# Mutating a nanobody against an Aureimonas HIT domain-containing protein

The target, a HIT domain-containing protein from unclassified Aureimonas: MQAASDHELDARLRADTFPVLDLPLSQLLLMNDRRWPWAILVPRRPGITELFDLDEADRHQLDAEACRVAQALKTLAGAEKMNIATLGNVVRQFHLHVVARSSGDANWPAPVWGFGSRQAYSPFEAEATVARLQESLS

The starting nanobody binder, numbered sequentially along its chain: EVQLQASGGGLVQAGGSLRLSCAASRSINIDYASGWYRQAPGKQRELVASILSTGKKNYPDSVKGRFAISRDNAENTVYLQMNSLKPEDTAVYYCNTYEVFKGTFWGQGTQVTVSS

Folding the sequences together gives this model.
Amino acid sequence: MQAASDHELDARLRADTFPVLDLPLSQLLLMNDRRWPWAILVPRRPGITELFDLDEADRHQLDAEACRVAQALKTLAGAEKMNIATLGNVVRQFHLHVVARSSGDANWPAPVWGFGSRQAYSPFEAEATVARLQESLS
Amino acid sequence: EVQLQASGGGLVQAGGSLRLSCAASRSINIDYASGWYRQAPGKQRELVASILSTGKKNYPDSVKGRFAISRDNAENTVYLQMNSLKPEDTAVYYCNTYEVFKGTFWGQGTQVTVSS
Repeated sequence: MQAASDHELDARLRADTFPVLDLPLSQLLLMNDRRWPWAILVPRRPGITELFDLDEADRHQLDAEACRVAQALKTLAGAEKMNIATLGNVVRQFHLHVVARSSGDANWPAPVWGFGSRQAYSPFEAEATVARLQESLS
Repeated sequence: EVQLQASGGGLVQAGGSLRLSCAASRSINIDYASGWYRQAPGKQRELVASILSTGKKNYPDSVKGRFAISRDNAENTVYLQMNSLKPEDTAVYYCNTYEVFKGTFWGQGTQVTVSS
């Protein structure tokens, strides 16, 4: 598989996530927090910190990938809603969150950011989750 | 309500074999990953076999080549075939199932005792 030239994943994103797969534009990651089904898309383009740094074709591709991931996550989780957002105050590299939400989940109905303490997947849970996401998106 | 039930333990001489079964309720079977764990007195519970929804299997070195995990979706059951058993395999064996994004469910343990 040919990797995108000069793309490098932010160290904090790498530390806090598990790699899932590469989509045509984005690297897909699973956030290591089992409180929510939570994926992250990182366009494999160097130097992108804002959505508008992507050209129009890449923004269109990102939108298609976000929709595809969101639909897969919603189905797998049996979720009521999807939250799709980007926040870059700490991790400046552009990344798009795709989070499945249901009534009664942690911090419902508020966003997931800043709530409580992360609950990591066990190694078994992480491997099983990544494998299932790979299957759903291939 | 019992969601997973492990059975098949017992007393066996070293070198012998046992087959453990983990029967799952209908509600947790499809598209999940399962594991077998063991816990000897005074030790932490350790994974001895796992099988993913894809069929991929993993084993620690201590049992690799001697233990085999399998799944029968029609019977909603996960098995652990244990061969060439050693006294150090003596433990309570537990099964679990991880349903992606929905949680982990544990079975009751079954005692395996391997006499020297």

All structures and binding changes here are computational predictions rather than experimental observations.

## Step 1: Ser50 to Leu, Tyr98 to Lys

The binder's Ser50, in CDR2, rests against target Phe124. Its Tyr98, in CDR3, contacts target Phe124, Glu125 and Ala128 and hydrogen-bonds to Thr129. How would these mutations change the interaction?

Prediction: They would weaken it greatly, so the starting design remains the parent sequence.

The variant cannot be placed reliably on the target. Losing the aromatic ring may be costly, though leucine could also crowd Phe124.

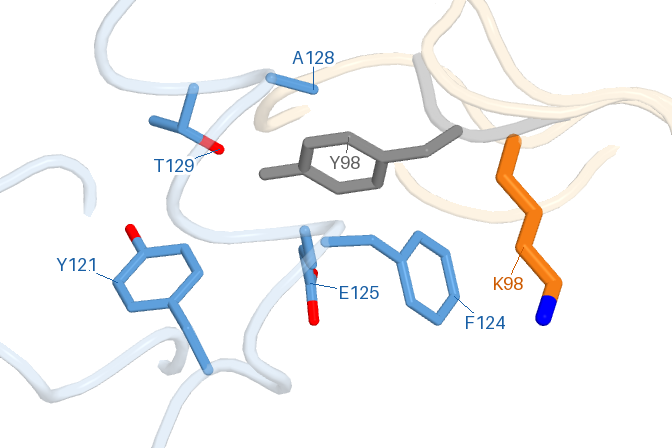
Tyr98 to Lys near target Phe124 and Thr129, with the old side chain gray, the new one orange and target residues blue. Each close-up shows one of several predicted models, with close polar atoms joined by dashes; some don't hold up in repeat predictions, and the text doesn't count them.

## Step 2: Ser34 to Gly, Thr104 to Tyr

Ser34, in CDR1, only grazes target Phe124, while Thr104, in CDR3, hydrogen-bonds to target Glu125. Is this variant a weaker or stronger partner?

Prediction: Weaker, it appears, and both mutations are dropped.

Tyr104 keeps the bond and leans on Glu125, but binder Tyr98 loses its bond to target Thr129. The added bulk, or glycine's flexibility, may shift CDR3.

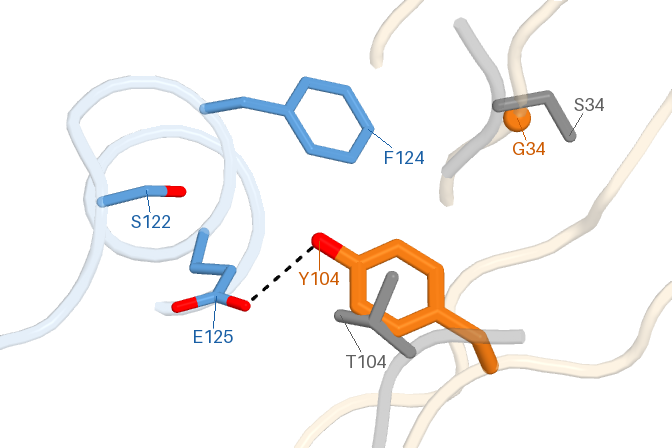
Thr104 to Tyr and Ser34 to Gly, with target Phe124 and Glu125.

## Step 3: Tyr98 to Lys, Phe101 to Ile

Binder Tyr98 lies along the target helix bearing Phe124 and Thr129. Phe101, also in CDR3, nestles among target Leu30, Pro37, Leu73, Leu76, Ala77, Thr129 and Leu133. Do the mutations tighten or loosen the modelled complex?

Prediction: They loosen it severely, and the parent sequence stays.

No dependable binding arrangement emerges, plausibly because two aromatic anchors disappear together.

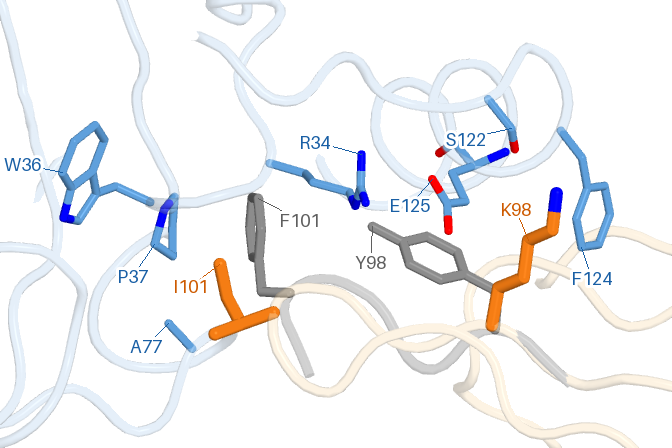
Phe101 to Ile and Tyr98 to Lys, overlaid on the parent's pose near target Pro37, Ala77 and Phe124.

## Step 4: Thr54 to Ile, Phe101 to Ile

Thr54, in CDR2, skims target Ala131 and Glu135, while binder Phe101 occupies its largely hydrophobic pocket. Judge this variant: does binding drop?

Prediction: Yes, it drops sharply. Neither mutation is kept.

Ile54 settles against Glu135, but Ile101 reaches only target Pro37 and Ala77, and binder Val100 loses contact with target Thr129 and Arg132. Isoleucine probably cannot fill the space the ring occupies.

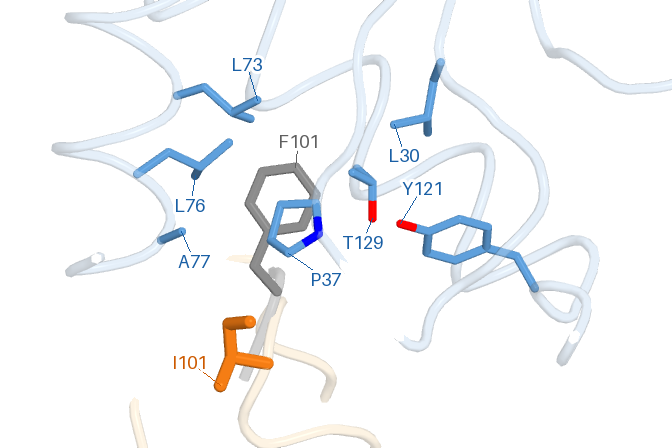
Phe101 to Ile among target Leu30, Pro37, Leu73, Leu76 and Ala77.

## Step 5: Ile30 to Ala, Thr54 to Asn

Ile30, in CDR1, makes no lasting target contact, and binder Thr54 hardly reaches target Ala131 and Glu135. Do these mutations make the binder stickier?

Prediction: Yes, stickier. This variant becomes the parent sequence.

Asn54 rests against Glu135 and forms a backbone hydrogen bond with it, while Ala30 brushes target Arg132. The new polar contact may help, though the two contributions cannot be separated.

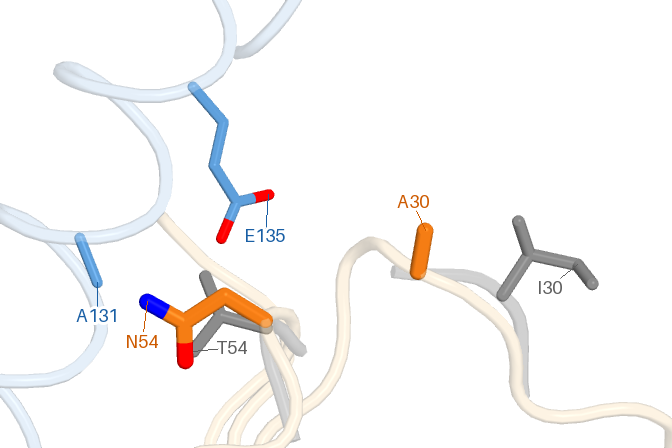
Thr54 to Asn and Ile30 to Ala, with target Ala131 and Glu135.

## Step 6: Ser34 to Tyr, Asn58 to Ser

Binder Ser34 sits at the fringe of target Phe124, and Asn58, in CDR2, hydrogen-bonds to target Glu127. How would this pair change the interaction?

Prediction: It likely wouldn't change it, so the parent sequence stands.

Tyr34 gains no real contact, Ser58 only grazes Glu127, and binder Asn54 eases off target Glu135. The Asn58 bond seems dispensable, perhaps because water can replace it.

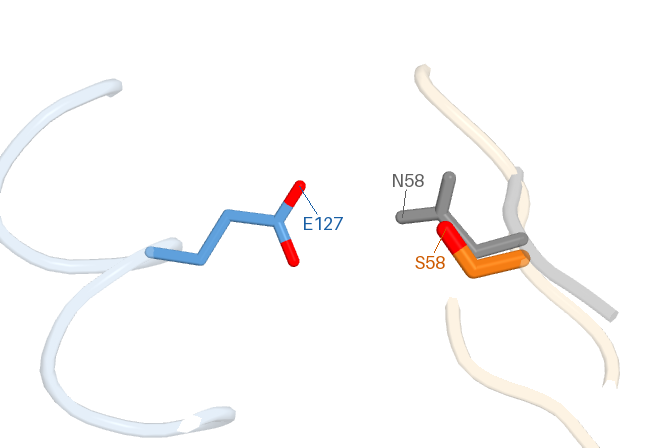
Asn58 to Ser beside target Glu127.

## Step 7: Ala33 to Val, Asn54 to Leu

Ala33, in CDR1, touches target Phe124, while binder Asn54 has its backbone bond with target Glu135. Is the variant a weaker or stronger partner?

Prediction: Much weaker, it appears, and it is discarded.

Val33 additionally reaches target Ala128. Leu54 still touches Glu135, but neither it nor binder Ser53 now hydrogen-bonds there. Valine may crowd the helix, and greasy leucine is probably a poor neighbour for a carboxylate.

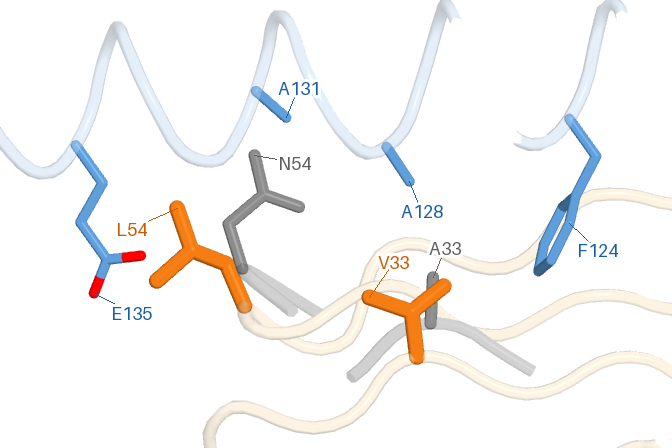
Ala33 to Val and Asn54 to Leu, with target Phe124, Ala128 and Glu135.

## Step 8: Asp31 to Glu, Tyr98 to Trp

Asp31, in CDR1, forms a salt bridge with target Arg132. Binder Tyr98 spans target Phe124, Glu125, Ala128 and Thr129. In the model, do these larger side chains tighten or loosen the complex?

Prediction: They loosen it, and neither is retained.

Glu31 scarcely meets Arg132. Trp98 keeps the Thr129 hydrogen bond but trades Ala128 for target Tyr121. Similar chemistry apparently does not make up for altered shape.

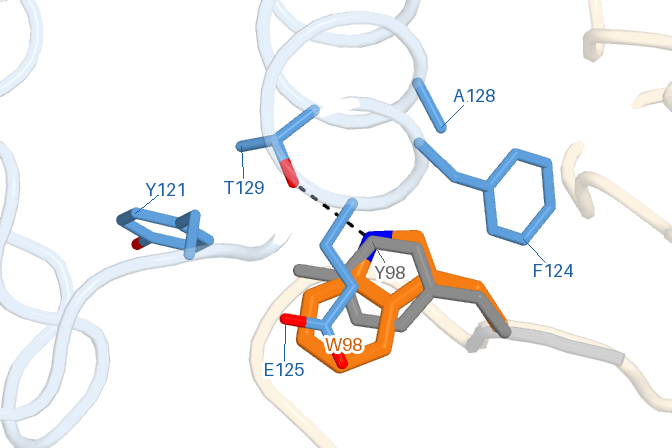
Tyr98 to Trp, with target Tyr121, Phe124, Ala128 and Thr129.

## Step 9: Leu52 to Tyr, Tyr98 to Arg

Leu52, in CDR2, lies against target Glu127 and Ala128, on the helix that binder Tyr98 also covers. Judge this pair: does binding drop?

Prediction: Yes, it drops steeply. The parent sequence is unchanged.

The model finds no trustworthy placement. Arginine, like lysine, may be a poor substitute for a ring at position 98, although Tyr52 could also be too bulky.

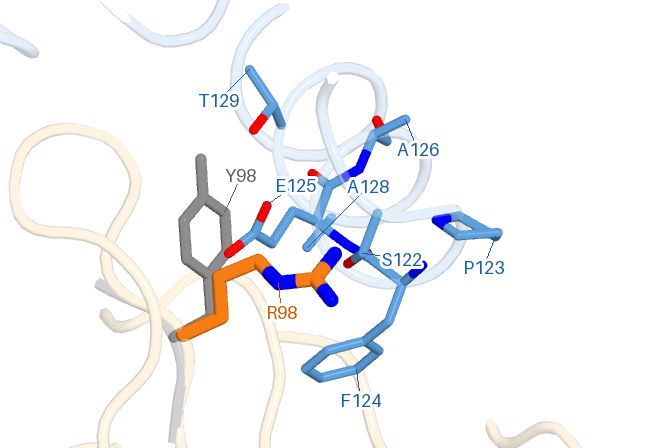
Tyr98 to Arg, overlaid on the parent's pose near target Phe124, Glu125 and Thr129.

## Step 10: Ser34 to Trp, Val100 to Tyr

Binder Ser34 lightly touches target Phe124, and Val100, in CDR3, sits against target Thr129 and Arg132. Do these aromatics make the binder stickier?

Prediction: No, less sticky, so both are set aside.

Trp34 stays marginal. Tyr100 adds target Ala128, but neighbouring Phe101 loses target Leu133, suggesting that the extra bulk nudges it within its pocket.

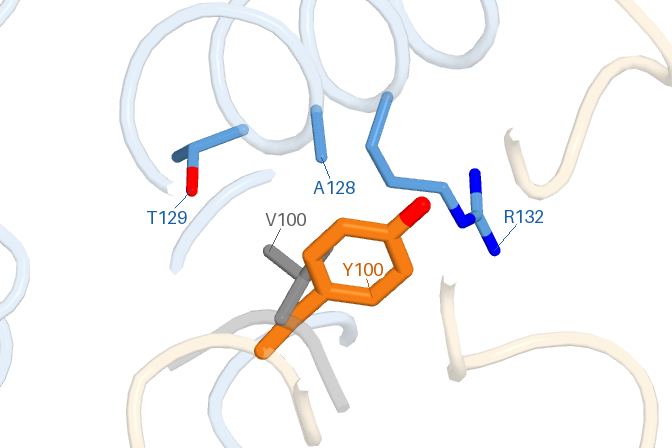
Val100 to Tyr beside target Ala128, Thr129 and Arg132.

## Step 11: Ala33 to Pro, Ser34 to Thr

Binder Ala33 rests on target Phe124, which binder Ser34 only brushes. How would these mutations change the interaction?

Prediction: They would weaken it, and the parent sequence stays.

Pro33 gains target Ala128, but binder Asp31 loses its salt bridge to target Arg132, and binder Asn54 lets go of target Glu135. As with valine, a larger residue at position 33 may alter how the loops meet the helix.

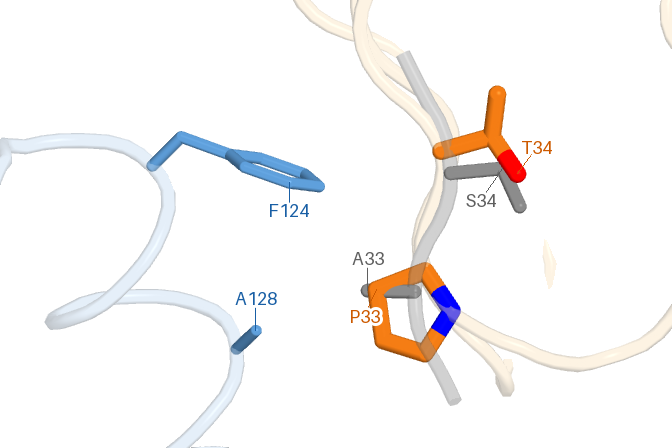
Ala33 to Pro and Ser34 to Thr, with target Phe124 and Ala128.

## Step 12: Ile28 to Phe, Ser53 to Gly

Ile28, in CDR1, has no consistent target contact, while Ser53, in CDR2, hydrogen-bonds to target Glu135. Is this variant a weaker or stronger partner?

Prediction: Stronger, it appears. Both mutations join the parent sequence.

Neither new residue steadily touches the target. Binder Ala30 now presses against target Arg132, while binder Asn54 loses its backbone bond with Glu135. The loops may be resettling, but the contacts do not clearly explain the gain.

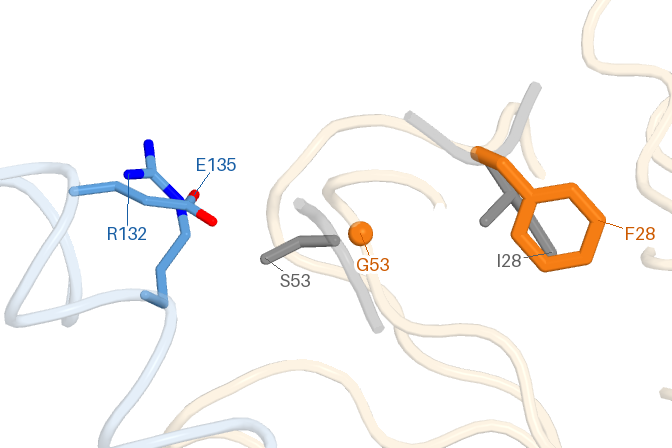
Ser53 to Gly and Ile28 to Phe, with target Arg132 and Glu135.

## Step 13: Leu52 to Val, Asn96 to Asp

Binder Leu52 covers target Glu127 and Ala128, and Asn96, in CDR3, skims target Phe124. Does this pair tighten or loosen the modelled complex?

Prediction: It loosens the complex and is not carried forward.

Both positions keep their contacts, leaving the result unexplained. Valine might fit less snugly, or aspartate's charge might be unwelcome near Phe124.

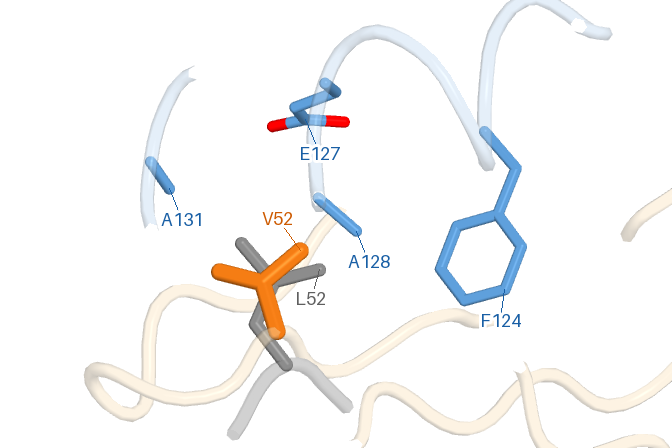
Leu52 to Val beside target Glu127 and Ala128.

## Step 14: Ser50 to Asp, Leu52 to His

Binder Ser50 meets target Phe124, and binder Leu52 meets target Glu127 and Ala128. Judge the variant: does binding drop?

Prediction: Yes, it drops a long way. Both mutations are rejected.

The old contacts persist, and His52 and binder Tyr98 each pick up Phe124. The likely trouble is chemical: aspartate brings negative charge against a nonpolar ring on an acidic helix, and histidine is more polar than leucine.

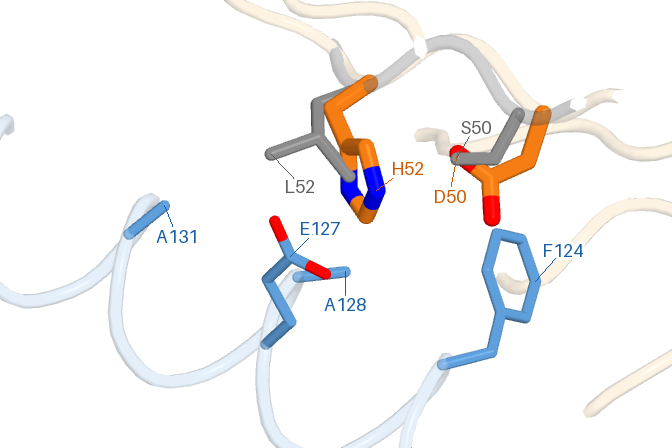
Leu52 to His and Ser50 to Asp, with target Phe124, Glu127 and Ala128.

## Step 15: Tyr98 to Phe, Phe101 to Ile

In the current parent sequence, Tyr98 contacts target Glu125 and Ala128 and hydrogen-bonds to Thr129, while Phe101 fills the target's pocket. Do these mutations make the binder stickier?

Prediction: No, far less sticky. Neither is kept.

Phe98 gains target Phe124 but, lacking a hydroxyl, loses the bond. Ile101 again reaches only target Pro37 and Ala77, and binder Lys102 slips off Ala77. An underfilled pocket probably contributes, as in step 4.

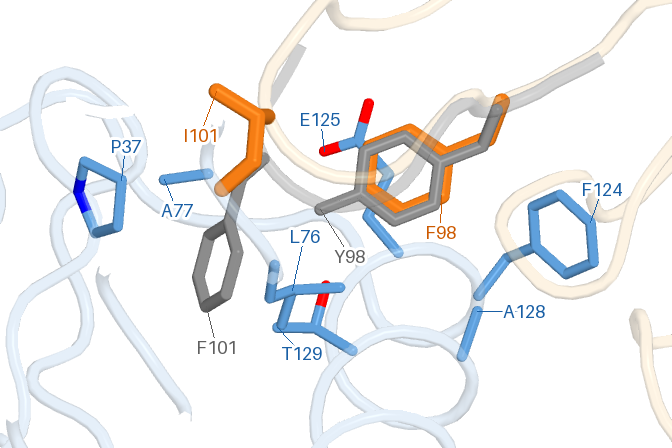
Phe101 to Ile and Tyr98 to Phe, with target Pro37, Ala77, Phe124 and Thr129.

## Step 16: Asp31 to Asn, Thr104 to Ser

Binder Asp31 pairs its charge with target Arg132, and binder Thr104 hydrogen-bonds to target Glu125. How would these mutations change the interaction?

Prediction: They would strengthen it, and the variant becomes the parent sequence.

Asn31 replaces the salt bridge with a hydrogen bond, while Ser104 preserves the Glu125 bond. A neutral amide may cost less to remove from water, though either mutation could be responsible.

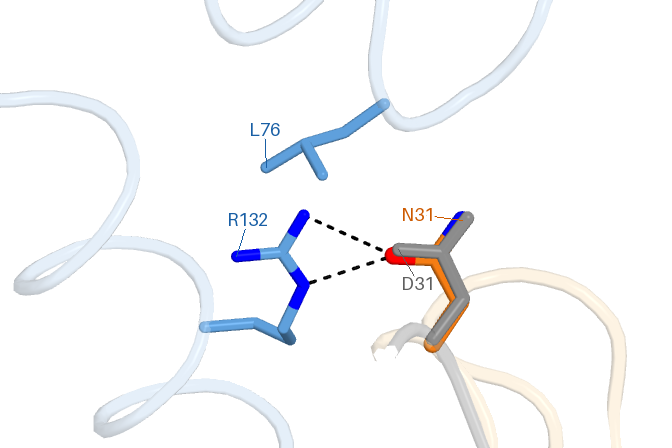
Asp31 to Asn near target Leu76 and Arg132.

## Step 17: Ser34 to Asn, Asn54 to Ser

Binder Ser34 grazes target Phe124, while binder Asn54 now both touches and hydrogen-bonds to target Glu135. Is this variant a weaker or stronger partner?

Prediction: Apparently neither, so the parent sequence stands.

Asn34 remains peripheral, and Ser54 hardly reaches Glu135. That hydrogen bond seems to contribute little in this setting.

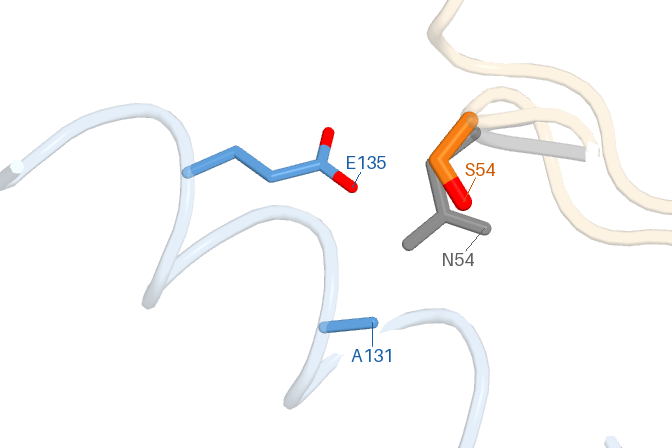
Asn54 to Ser beside target Ala131 and Glu135.

## The resulting design and what the target wants

The best design comes from step 16 and is predicted to bind far better than the start. It carries Ile28 to Phe, Ile30 to Ala, Asp31 to Asn, Ser53 to Gly, Thr54 to Asn and Thr104 to Ser.

Its sequence: EVQLQASGGGLVQAGGSLRLSCAASRSFNANYASGWYRQAPGKQRELVASILGNGKKNYPDSVKGRFAISRDNAENTVYLQMNSLKPEDTAVYYCNTYEVFKGSFWGQGTQVTVSS

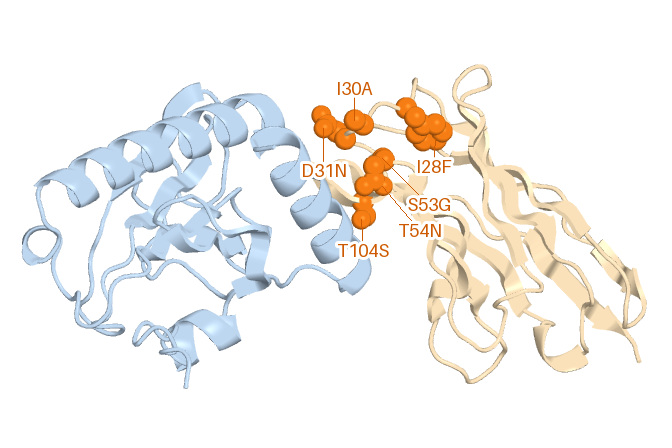
The final complex, with the target pale blue, the binder pale orange and the mutated side chains as orange spheres.

Because the mutations come in pairs, lessons about single positions are inferences. The predictions favor two aromatic anchors in CDR3: Phe101 in the target's hydrophobic pocket, and Tyr98 along the helix, bonded to target Thr129. Around them, they favor small Ala33 and Ser50 against target Phe124, leucine at 52 over target Glu127 and Ala128, and compact Val100.

At the rim, the favored binder residues are mostly small or polar: Ala30 and Asn31 at target Arg132, Ser104 at target Glu125, and asparagine or serine at 54 near target Glu135. Binder Lys56 keeps its salt bridge to target Glu127, and binder Lys102 bonds to the backbone of target Ala77, though neither is tested.

The predictions argue against isoleucine at binder position 101, positive charge at 98, acidic residues beside target Phe124, greasy side chains at 54, and extra bulk at 33 or 100. Overall, they favor preserving the close-fitting core and making changes around its edge.